The target is a GreA/GreB family elongation factor from a Clostridiales bacterium.

Target sequence: MQGNYDQQQIIDFLNEHLKKIESTKNHILKEFYDDRTEDRDNFQSIFYQYTSHIRSFMAADADITKNEQWPFVLIGSIVEVEDLDYNSIDKLKIVPPFYEDKTTELECASCLSPVGHALLLKKIGDKVAVKTPLGDCNFMIKSIDLPLN

Starting minibinder sequence: SKAIKKLFNALPNPSPETYDELVKIVKEAIEKGTESDEEVFKRMSEVLKKSDRKSERAFGKLLDKMIAEGRLSNN

Structure prediction before any mutation:
Amino acid sequence: MQGNYDQQQIIDFLNEHLKKIESTKNHILKEFYDDRTEDRDNFQSIFYQYTSHIRSFMAADADITKNEQWPFVLIGSIVEVEDLDYNSIDKLKIVPPFYEDKTTELECASCLSPVGHALLLKKIGDKVAVKTPLGDCNFMIKSIDLPLN
Amino acid sequence: SKAIKKLFNALPNPSPETYDELVKIVKEAIEKGTESDEEVFKRMSEVLKKSDRKSERAFGKLLDKMIAEGRLSNN
Repeated sequence: MQGNYDQQQIIDFLNEHLKKIESTKNHILKEFYDDRTEDRDNFQSIFYQYTSHIRSFMAADADITKNEQWPFVLIGSIVEVEDLDYNSIDKLKIVPPFYEDKTTELECASCLSPVGHALLLKKIGDKVAVKTPLGDCNFMIKSIDLPLN
Repeated sequence: SKAIKKLFNALPNPSPETYDELVKIVKEAIEKGTESDEEVFKRMSEVLKKSDRKSERAFGKLLDKMIAEGRLSNN
């Protein structure tokens, strides 16, 4: 994130993002979840916590216009992670679940997958532990990019 | 493999029982070393499509589409 944006543009982006997330959440609930189920409630809880975090961030009115990187992982973020056990670097785009958009060649992680959920809302320098089919992995977030177009 | 990683990165928060079953399929395939990634993914799709949860059944169908479109290949 370059210093090409003022604080109002960032707030406008986050407000638009929240609207898109609410619309996406409602669509997914309608298409992919039965009414009055535990997994429906769990899904709603994840998105409620996500949107509540963003609203709290906006209410704090922190000035990030000088930041070179976005301060935390959002749905839509391109995240660079270091695998601390093998010293490798991975780049992942965080996407909504059931994502079918093929506009990018980047590897994607659903915000509901073990990896994507563990990264959601985390900050640069944060360490996360994730259970994978090949064992537990420890990651550190190296960069967060989010196009504000 | 990258293909298996891509699949697990797409999961829609499956139940612990379903997740354990999917992990078991992967571990068995690694131990035997005789199944292709596609054969493993088809077994996973069948588990998901028989789930009591609509989201898991829907993901099983999406997995079939991803297999057919080559979205899980290592290339």

All structures here are predictions, and every effect on binding is computed from them rather than measured.

## Trial 1: Lys6Leu

Lys6, in the binder's first helix, makes no consistent contact with the target. Replacing it with leucine is predicted to be deleterious, so the starting design remains the baseline, the design to beat. The variant cannot be placed reliably on the target, which leaves no contacts to explain the loss.

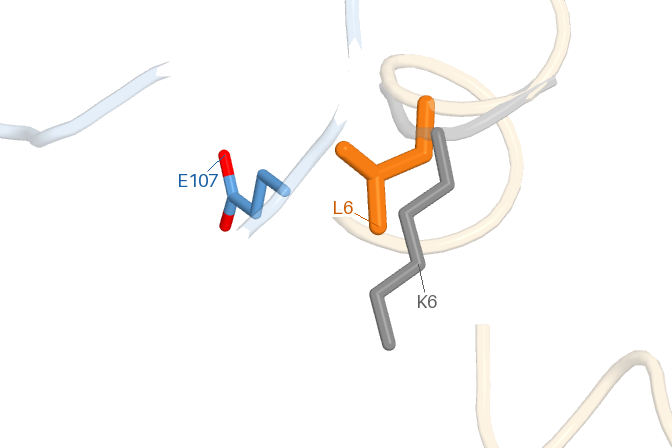
Lys6Leu near target Glu107, with the old side chain in gray, the new one in orange and target residues in blue. In every panel, a dashed line is a polar contact in that particular model; only those that persist from model to model count as bonds in the text.

## Trial 2: Phe8Glu

Binder Phe8, in the same helix, rests against target Pro133. With glutamate here, the design scores below the baseline. Glu8 hydrogen-bonds to target Thr132 and touches Leu134, but the Pro133 contact is gone. A charged group is probably a poor substitute for an aromatic ring against proline's nonpolar surface.

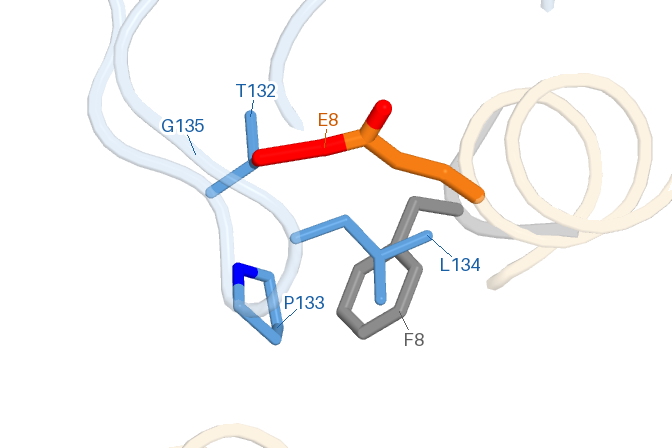
Phe8Glu beside target Thr132, Pro133 and Leu134.

## Trial 3: Tyr19Phe

In the binder's second helix, Tyr19 touches target Pro114 and hydrogen-bonds to the backbone of Lys131. The substitution to phenylalanine is predicted to be neutral and is not kept. Phe19 gives up both contacts and settles against target Pro133, suggesting that the hydroxyl is dispensable while the ring has a surface to cover.

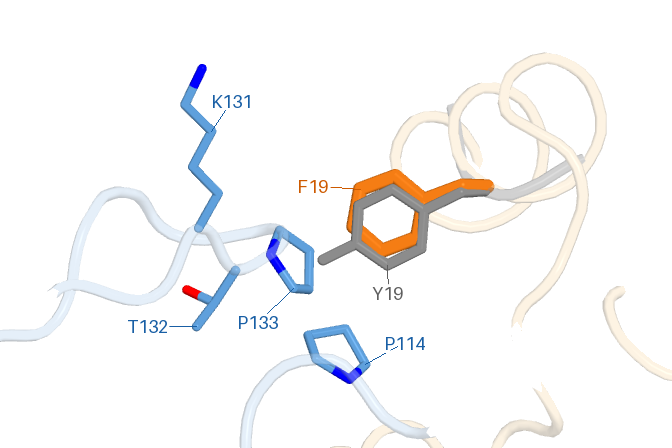
Tyr19Phe with target Pro114, Lys131 and Pro133.

## Trial 4: Phe59Trp

Phe59, in the binder's fourth helix, only grazes target Phe98. By the model, the tryptophan variant is less likely to bind. No dependable arrangement of the complex emerges, so any reason is a guess, though the larger ring may not fit.

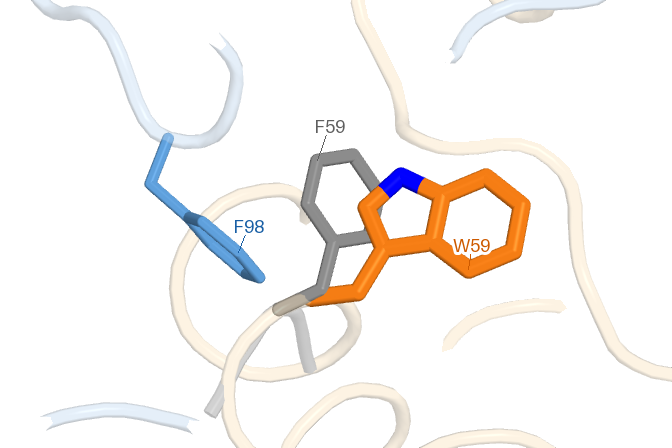
Phe59Trp beside target Phe98.

## Trial 5: Arg53Lys and Arg71His

Two binder loop residues change together: Arg53 touches target Asp39, and Arg71 lies against the similarly charged target Lys102. The pair is expected to reduce affinity. Both new residues keep those partners and the charge repulsion disappears, but binder Lys54 loses its hydrogen bond to the backbone of target Glu31. Neither substitution can be blamed alone.

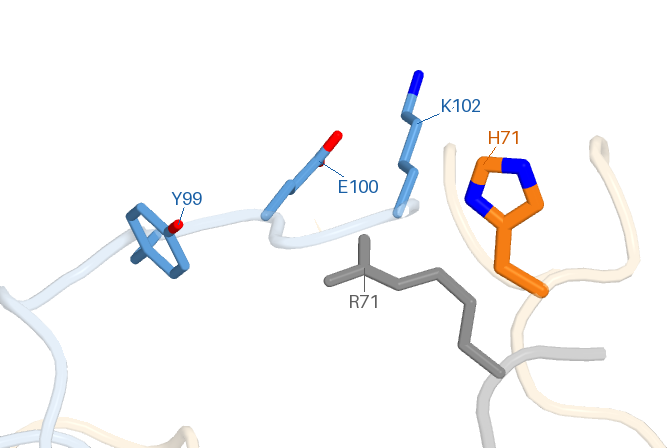
Arg71His with target Tyr99, Glu100 and Lys102.

## Trial 6: Ala10Gly

Ala10, in the binder's first helix, brushes target Ser110 and Ser113. The glycine variant is predicted to bind worse. Gly10 stays in faint contact with Ser110 only, and binder Leu62 loses target Phe98. Glycine offers no side chain and tends to loosen helices, either of which could contribute.

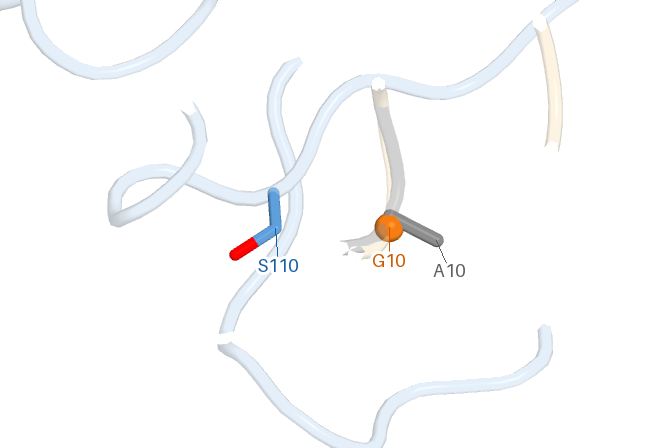
Ala10Gly beside target Ser110.

## Trial 7: Glu69Arg

Glu69, in the binder's fourth helix, has only marginal contact with target Lys102. Reversing its charge with arginine scores about level with the baseline, which stays unchanged. Arg69 brings a positive charge close to the lysine at no evident cost, perhaps because water screens charges at this edge of the interface.

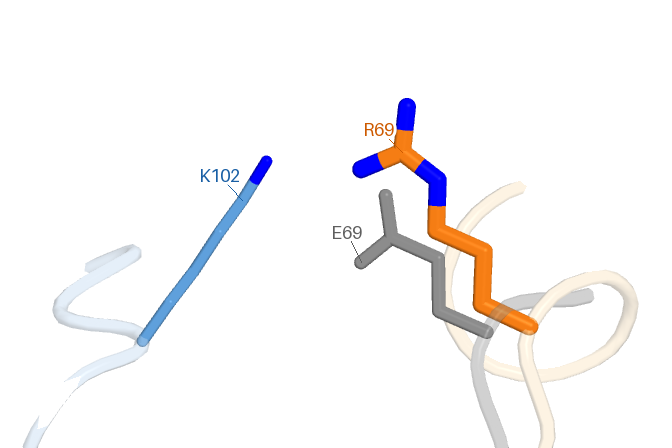
Glu69Arg beside target Lys102.

## Trial 8: Phe8Tyr and Ala10Arg

Both substitutions fall in the binder's first helix, where Phe8 covers target Pro133 and Ala10 skims Ser110 and Ser113. Together they are predicted to be beneficial, and both enter the baseline.

Tyr8 preserves the ring contact with Pro133. Arg10 reaches further than alanine, lying along target Cys108 and hydrogen-bonding to the backbone of Tyr99. Elsewhere, binder Arg53 gains a salt bridge to target Glu38. Arginine's reach is a plausible explanation, but this trial cannot divide the credit.

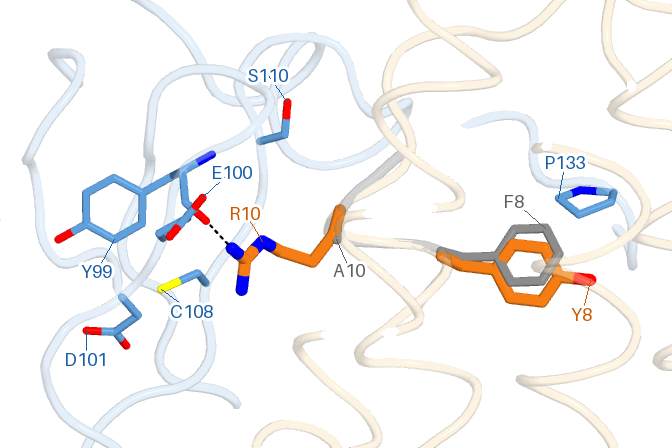
Phe8Tyr and Ala10Arg with target Tyr99, Asp101, Cys108 and Pro133.

## Trial 9: Lys5Arg

Lys5, early in the binder's first helix, forms a salt bridge with target Asp90. Arginine here is expected to enhance affinity and is carried forward. Arg5 pairs with target Glu107 instead, and binder Ile4 comes to rest on target Leu134. The charge is unchanged, so the gain may come from arginine's length and broad tip suiting this other acidic partner.

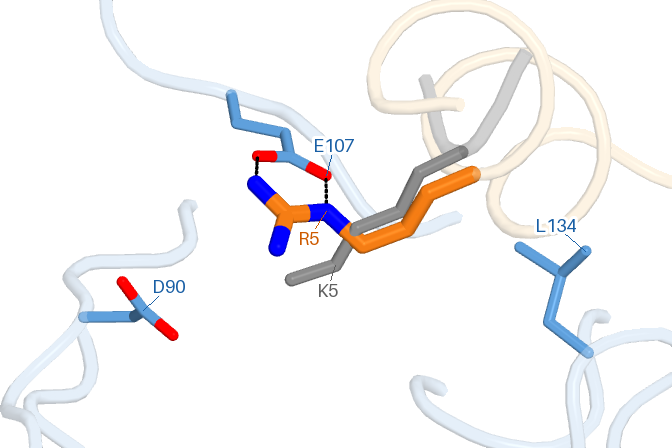
Lys5Arg with target Asp90, Glu107 and Leu134.

## Trial 10: Asn13Met

In this baseline, Asn13, in the loop after the binder's first helix, lightly touches target Ile46 and Leu112. Methionine scores far below the baseline. Met13 contacts target Pro114 and makes a backbone hydrogen bond with Leu112, but the salt bridges from binder Arg10 to target Asp101 and binder Arg53 to target Glu38 vanish. The longer, nonpolar side chain may shift how the binder sits.

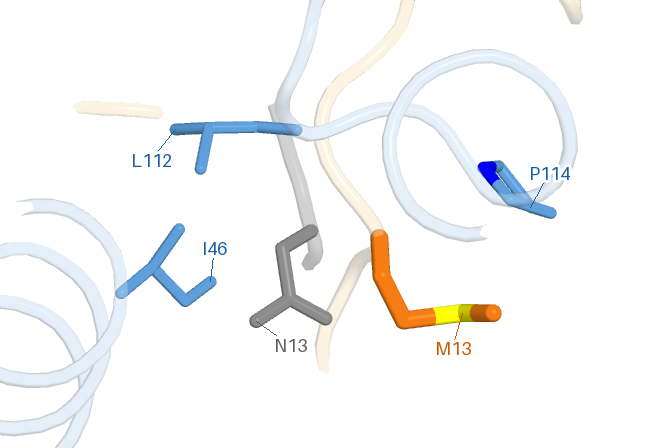
Asn13Met with target Ile46, Leu112 and Pro114.

## Trial 11: Phe59Tyr

Binder Phe59 now sits against target Phe98. Adding a hydroxyl to make tyrosine is predicted to be strongly deleterious. Tyr59 still meets Phe98, yet the salt bridges of binder Arg10 and Arg53 are lost. Taken with the tryptophan result, this suggests little tolerance for extra bulk or polarity here.

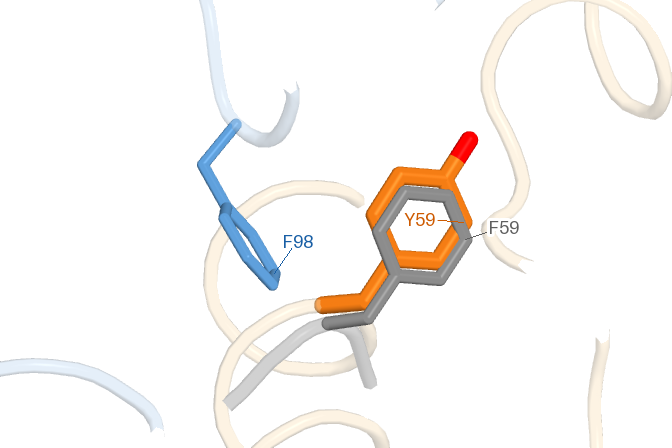
Phe59Tyr beside target Phe98.

## Trial 12: Ser55Thr

Ser55, in the binder's fourth helix, touches target Tyr33, hydrogen-bonds to Asp39 and makes a backbone hydrogen bond with Phe32. With threonine, the design is predicted to bind worse. Thr55 touches Tyr33 and Phe98 but forms neither hydrogen bond, and the same salt bridges break again. Its extra methyl group probably crowds a close approach to the target.

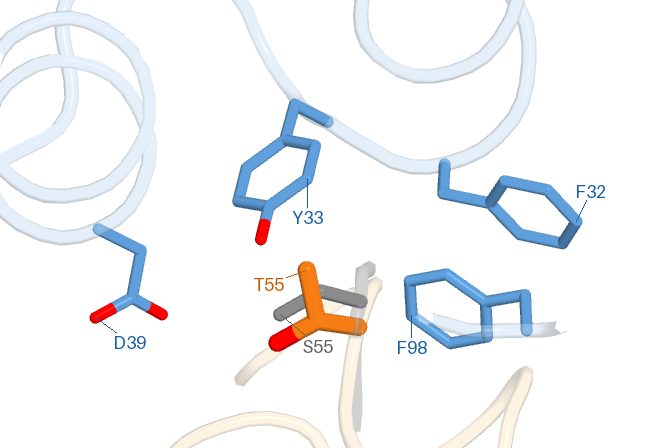
Ser55Thr with target Phe32, Tyr33, Asp39 and Phe98.

## Trial 13: Asn9Phe and Ala58Ser

Binder Asn9 hydrogen-bonds to target Glu107, touches Ala109 and binds Ser110 and Ser113 through its backbone, while binder Ala58 rests on target Phe32. The double variant scores below the baseline. Phe9 keeps the backbone bonds and adds target Leu92 and Val115, but loses the bond to Glu107. Ser58 puts a polar group against Phe32. Either change could account for the loss.

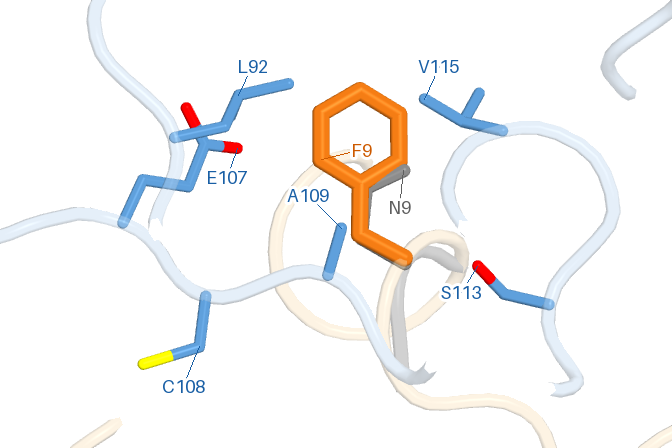
Asn9Phe with target Leu92, Glu107, Ala109 and Val115.

## Trial 14: Asn75Val

Asn75, the binder's last residue, has no lasting contact with the target. By the model, the valine variant is much less likely to bind. Val75 also stays clear of the target, although binder Arg10 loses its salt bridge to target Asp101. The local contacts do not explain so large an effect.

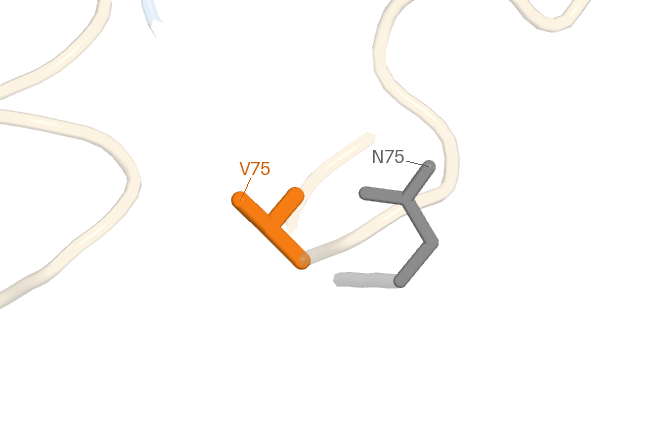
Asn75Val, with the old binder laid onto the new pose and no target residue close enough to draw.

## Trial 15: Arg10Tyr

Binder Arg10 lies along target Cys108, hydrogen-bonds to the Tyr99 backbone and forms a salt bridge with Asp101. Tyrosine is expected to reduce affinity sharply. Of these contacts, Tyr10 retains only Cys108. Size alone therefore seems insufficient, and arginine's charged, hydrogen-bonding tip is probably what this acidic loop favors.

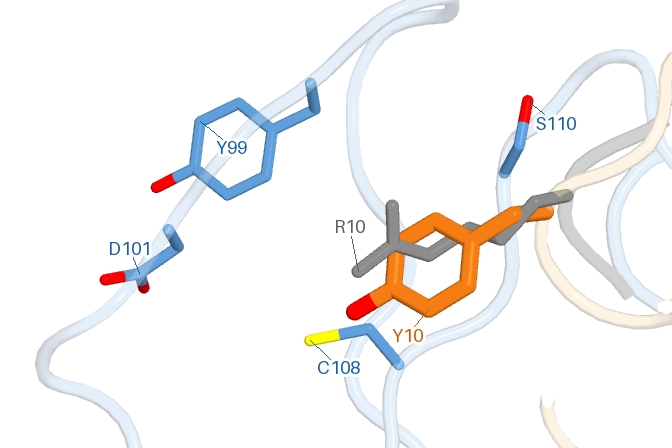
Arg10Tyr with target Tyr99, Asp101 and Cys108.

## Trial 16: Arg57Lys

Arg57, in the binder's fourth helix, just reaches target Asp34. The lysine variant scores above the baseline and replaces it. Lys57 itself makes no regular contact, but binder Asn13 now lies against target Tyr33 and hydrogen-bonds to it and to the backbone of Asp39. The benefit appears indirect, and how lysine would bring it about is unclear.

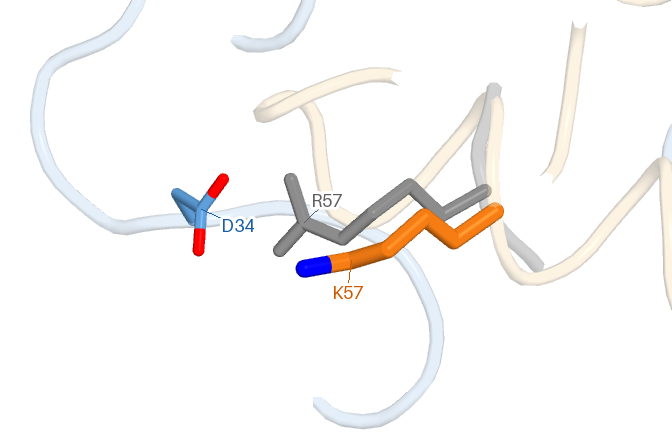
Arg57Lys near target Asp34.

## Trial 17: Lys6Tyr

Binder Lys6 now rests against target Glu107. Tyrosine at this position is predicted to bind much worse. Tyr6 holds no contact with the target, and binder Asn13 loses its links to target Tyr33 and Asp39. Since leucine also scores below lysine here, a flexible, positive side chain may suit this acidic neighborhood.

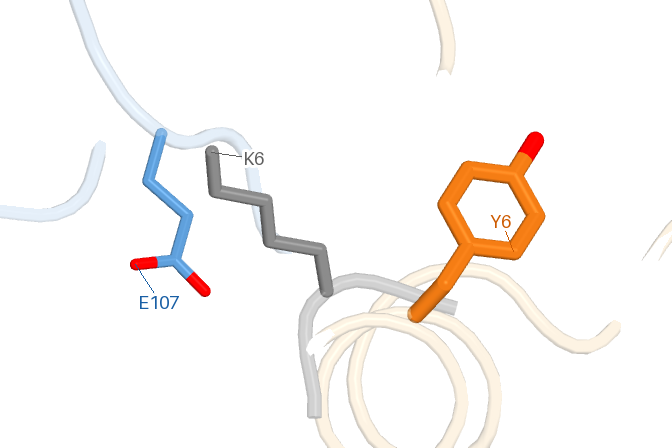
Lys6Tyr near target Glu107.

## Trial 18: Lys27Glu and Phe59Met

Lys27, in the binder's second helix, grazes target Pro133, and binder Phe59 lies against target Phe98. The combination is predicted to be strongly deleterious. Glu27 loses touch with the target, Met59 only skims Phe98, and binder Asn13 again loses target Tyr33 and Asp39. Weaker aromatic contact is a possible cause, but it cannot be separated from the charge reversal.

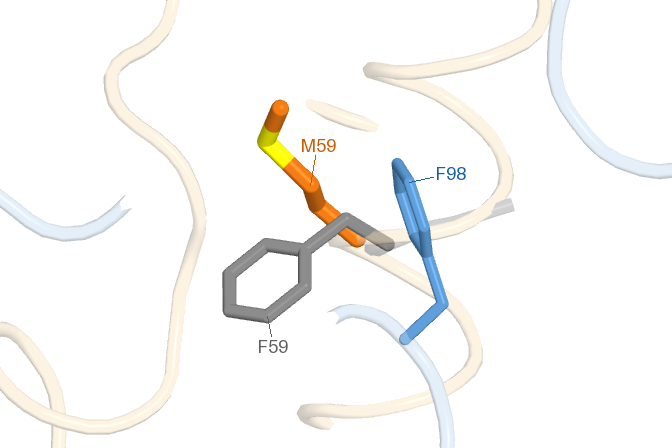
Phe59Met beside target Phe98.

## The resulting design

The best design comes from trial 16 and carries Lys5Arg, Phe8Tyr, Ala10Arg and Arg57Lys. It scores far above the starting design, and its interface is predicted with confidence.

Final sequence: SKAIRKLYNRLPNPSPETYDELVKIVKEAIEKGTESDEEVFKRMSEVLKKSDRKSEKAFGKLLDKMIAEGRLSNN

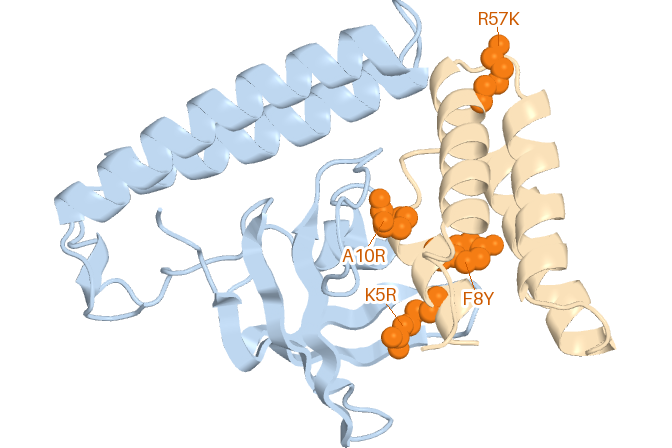
The final complex, with the target in pale blue, the binder in pale orange and the substituted side chains as orange spheres.

## What this target wants from a binder

The predictions favor positive side chains on the binder's first helix: Arg5 and Lys6 facing target Glu107, and Arg10 reaching Asp101 and the Tyr99 backbone. Beside them, binder Asn9 and Leu11 make backbone hydrogen bonds to target Ser110 and Ser113, and the small, polar Asn13 bonds to Tyr33 and Asn42.

Nonpolar contact centers on target Pro133, covered by binder Tyr8, Tyr19 and Val23, and on target Phe98, met by binder Pro12, Phe59 and Leu62. An aromatic ring is favored at position 8, either tyrosine or phenylalanine serves at 19, and phenylalanine is preferred at 59. Against target Phe32 and Tyr33, the model favors the small Ser55, flanked by Lys54 and Ala58, with lysine preferred to arginine at 57. Binder Arg53 and Lys65 add salt bridges to target Glu38 and Glu100.

The predictions argue against leucine or tyrosine at binder position 6, glutamate at 8, glycine or tyrosine at 10, methionine at 13, extra bulk at 55 or 59, and, without a clear reason, valine at 75. New local contacts are not favored in themselves, as several variants gain them while losing polar interactions elsewhere and score lower overall.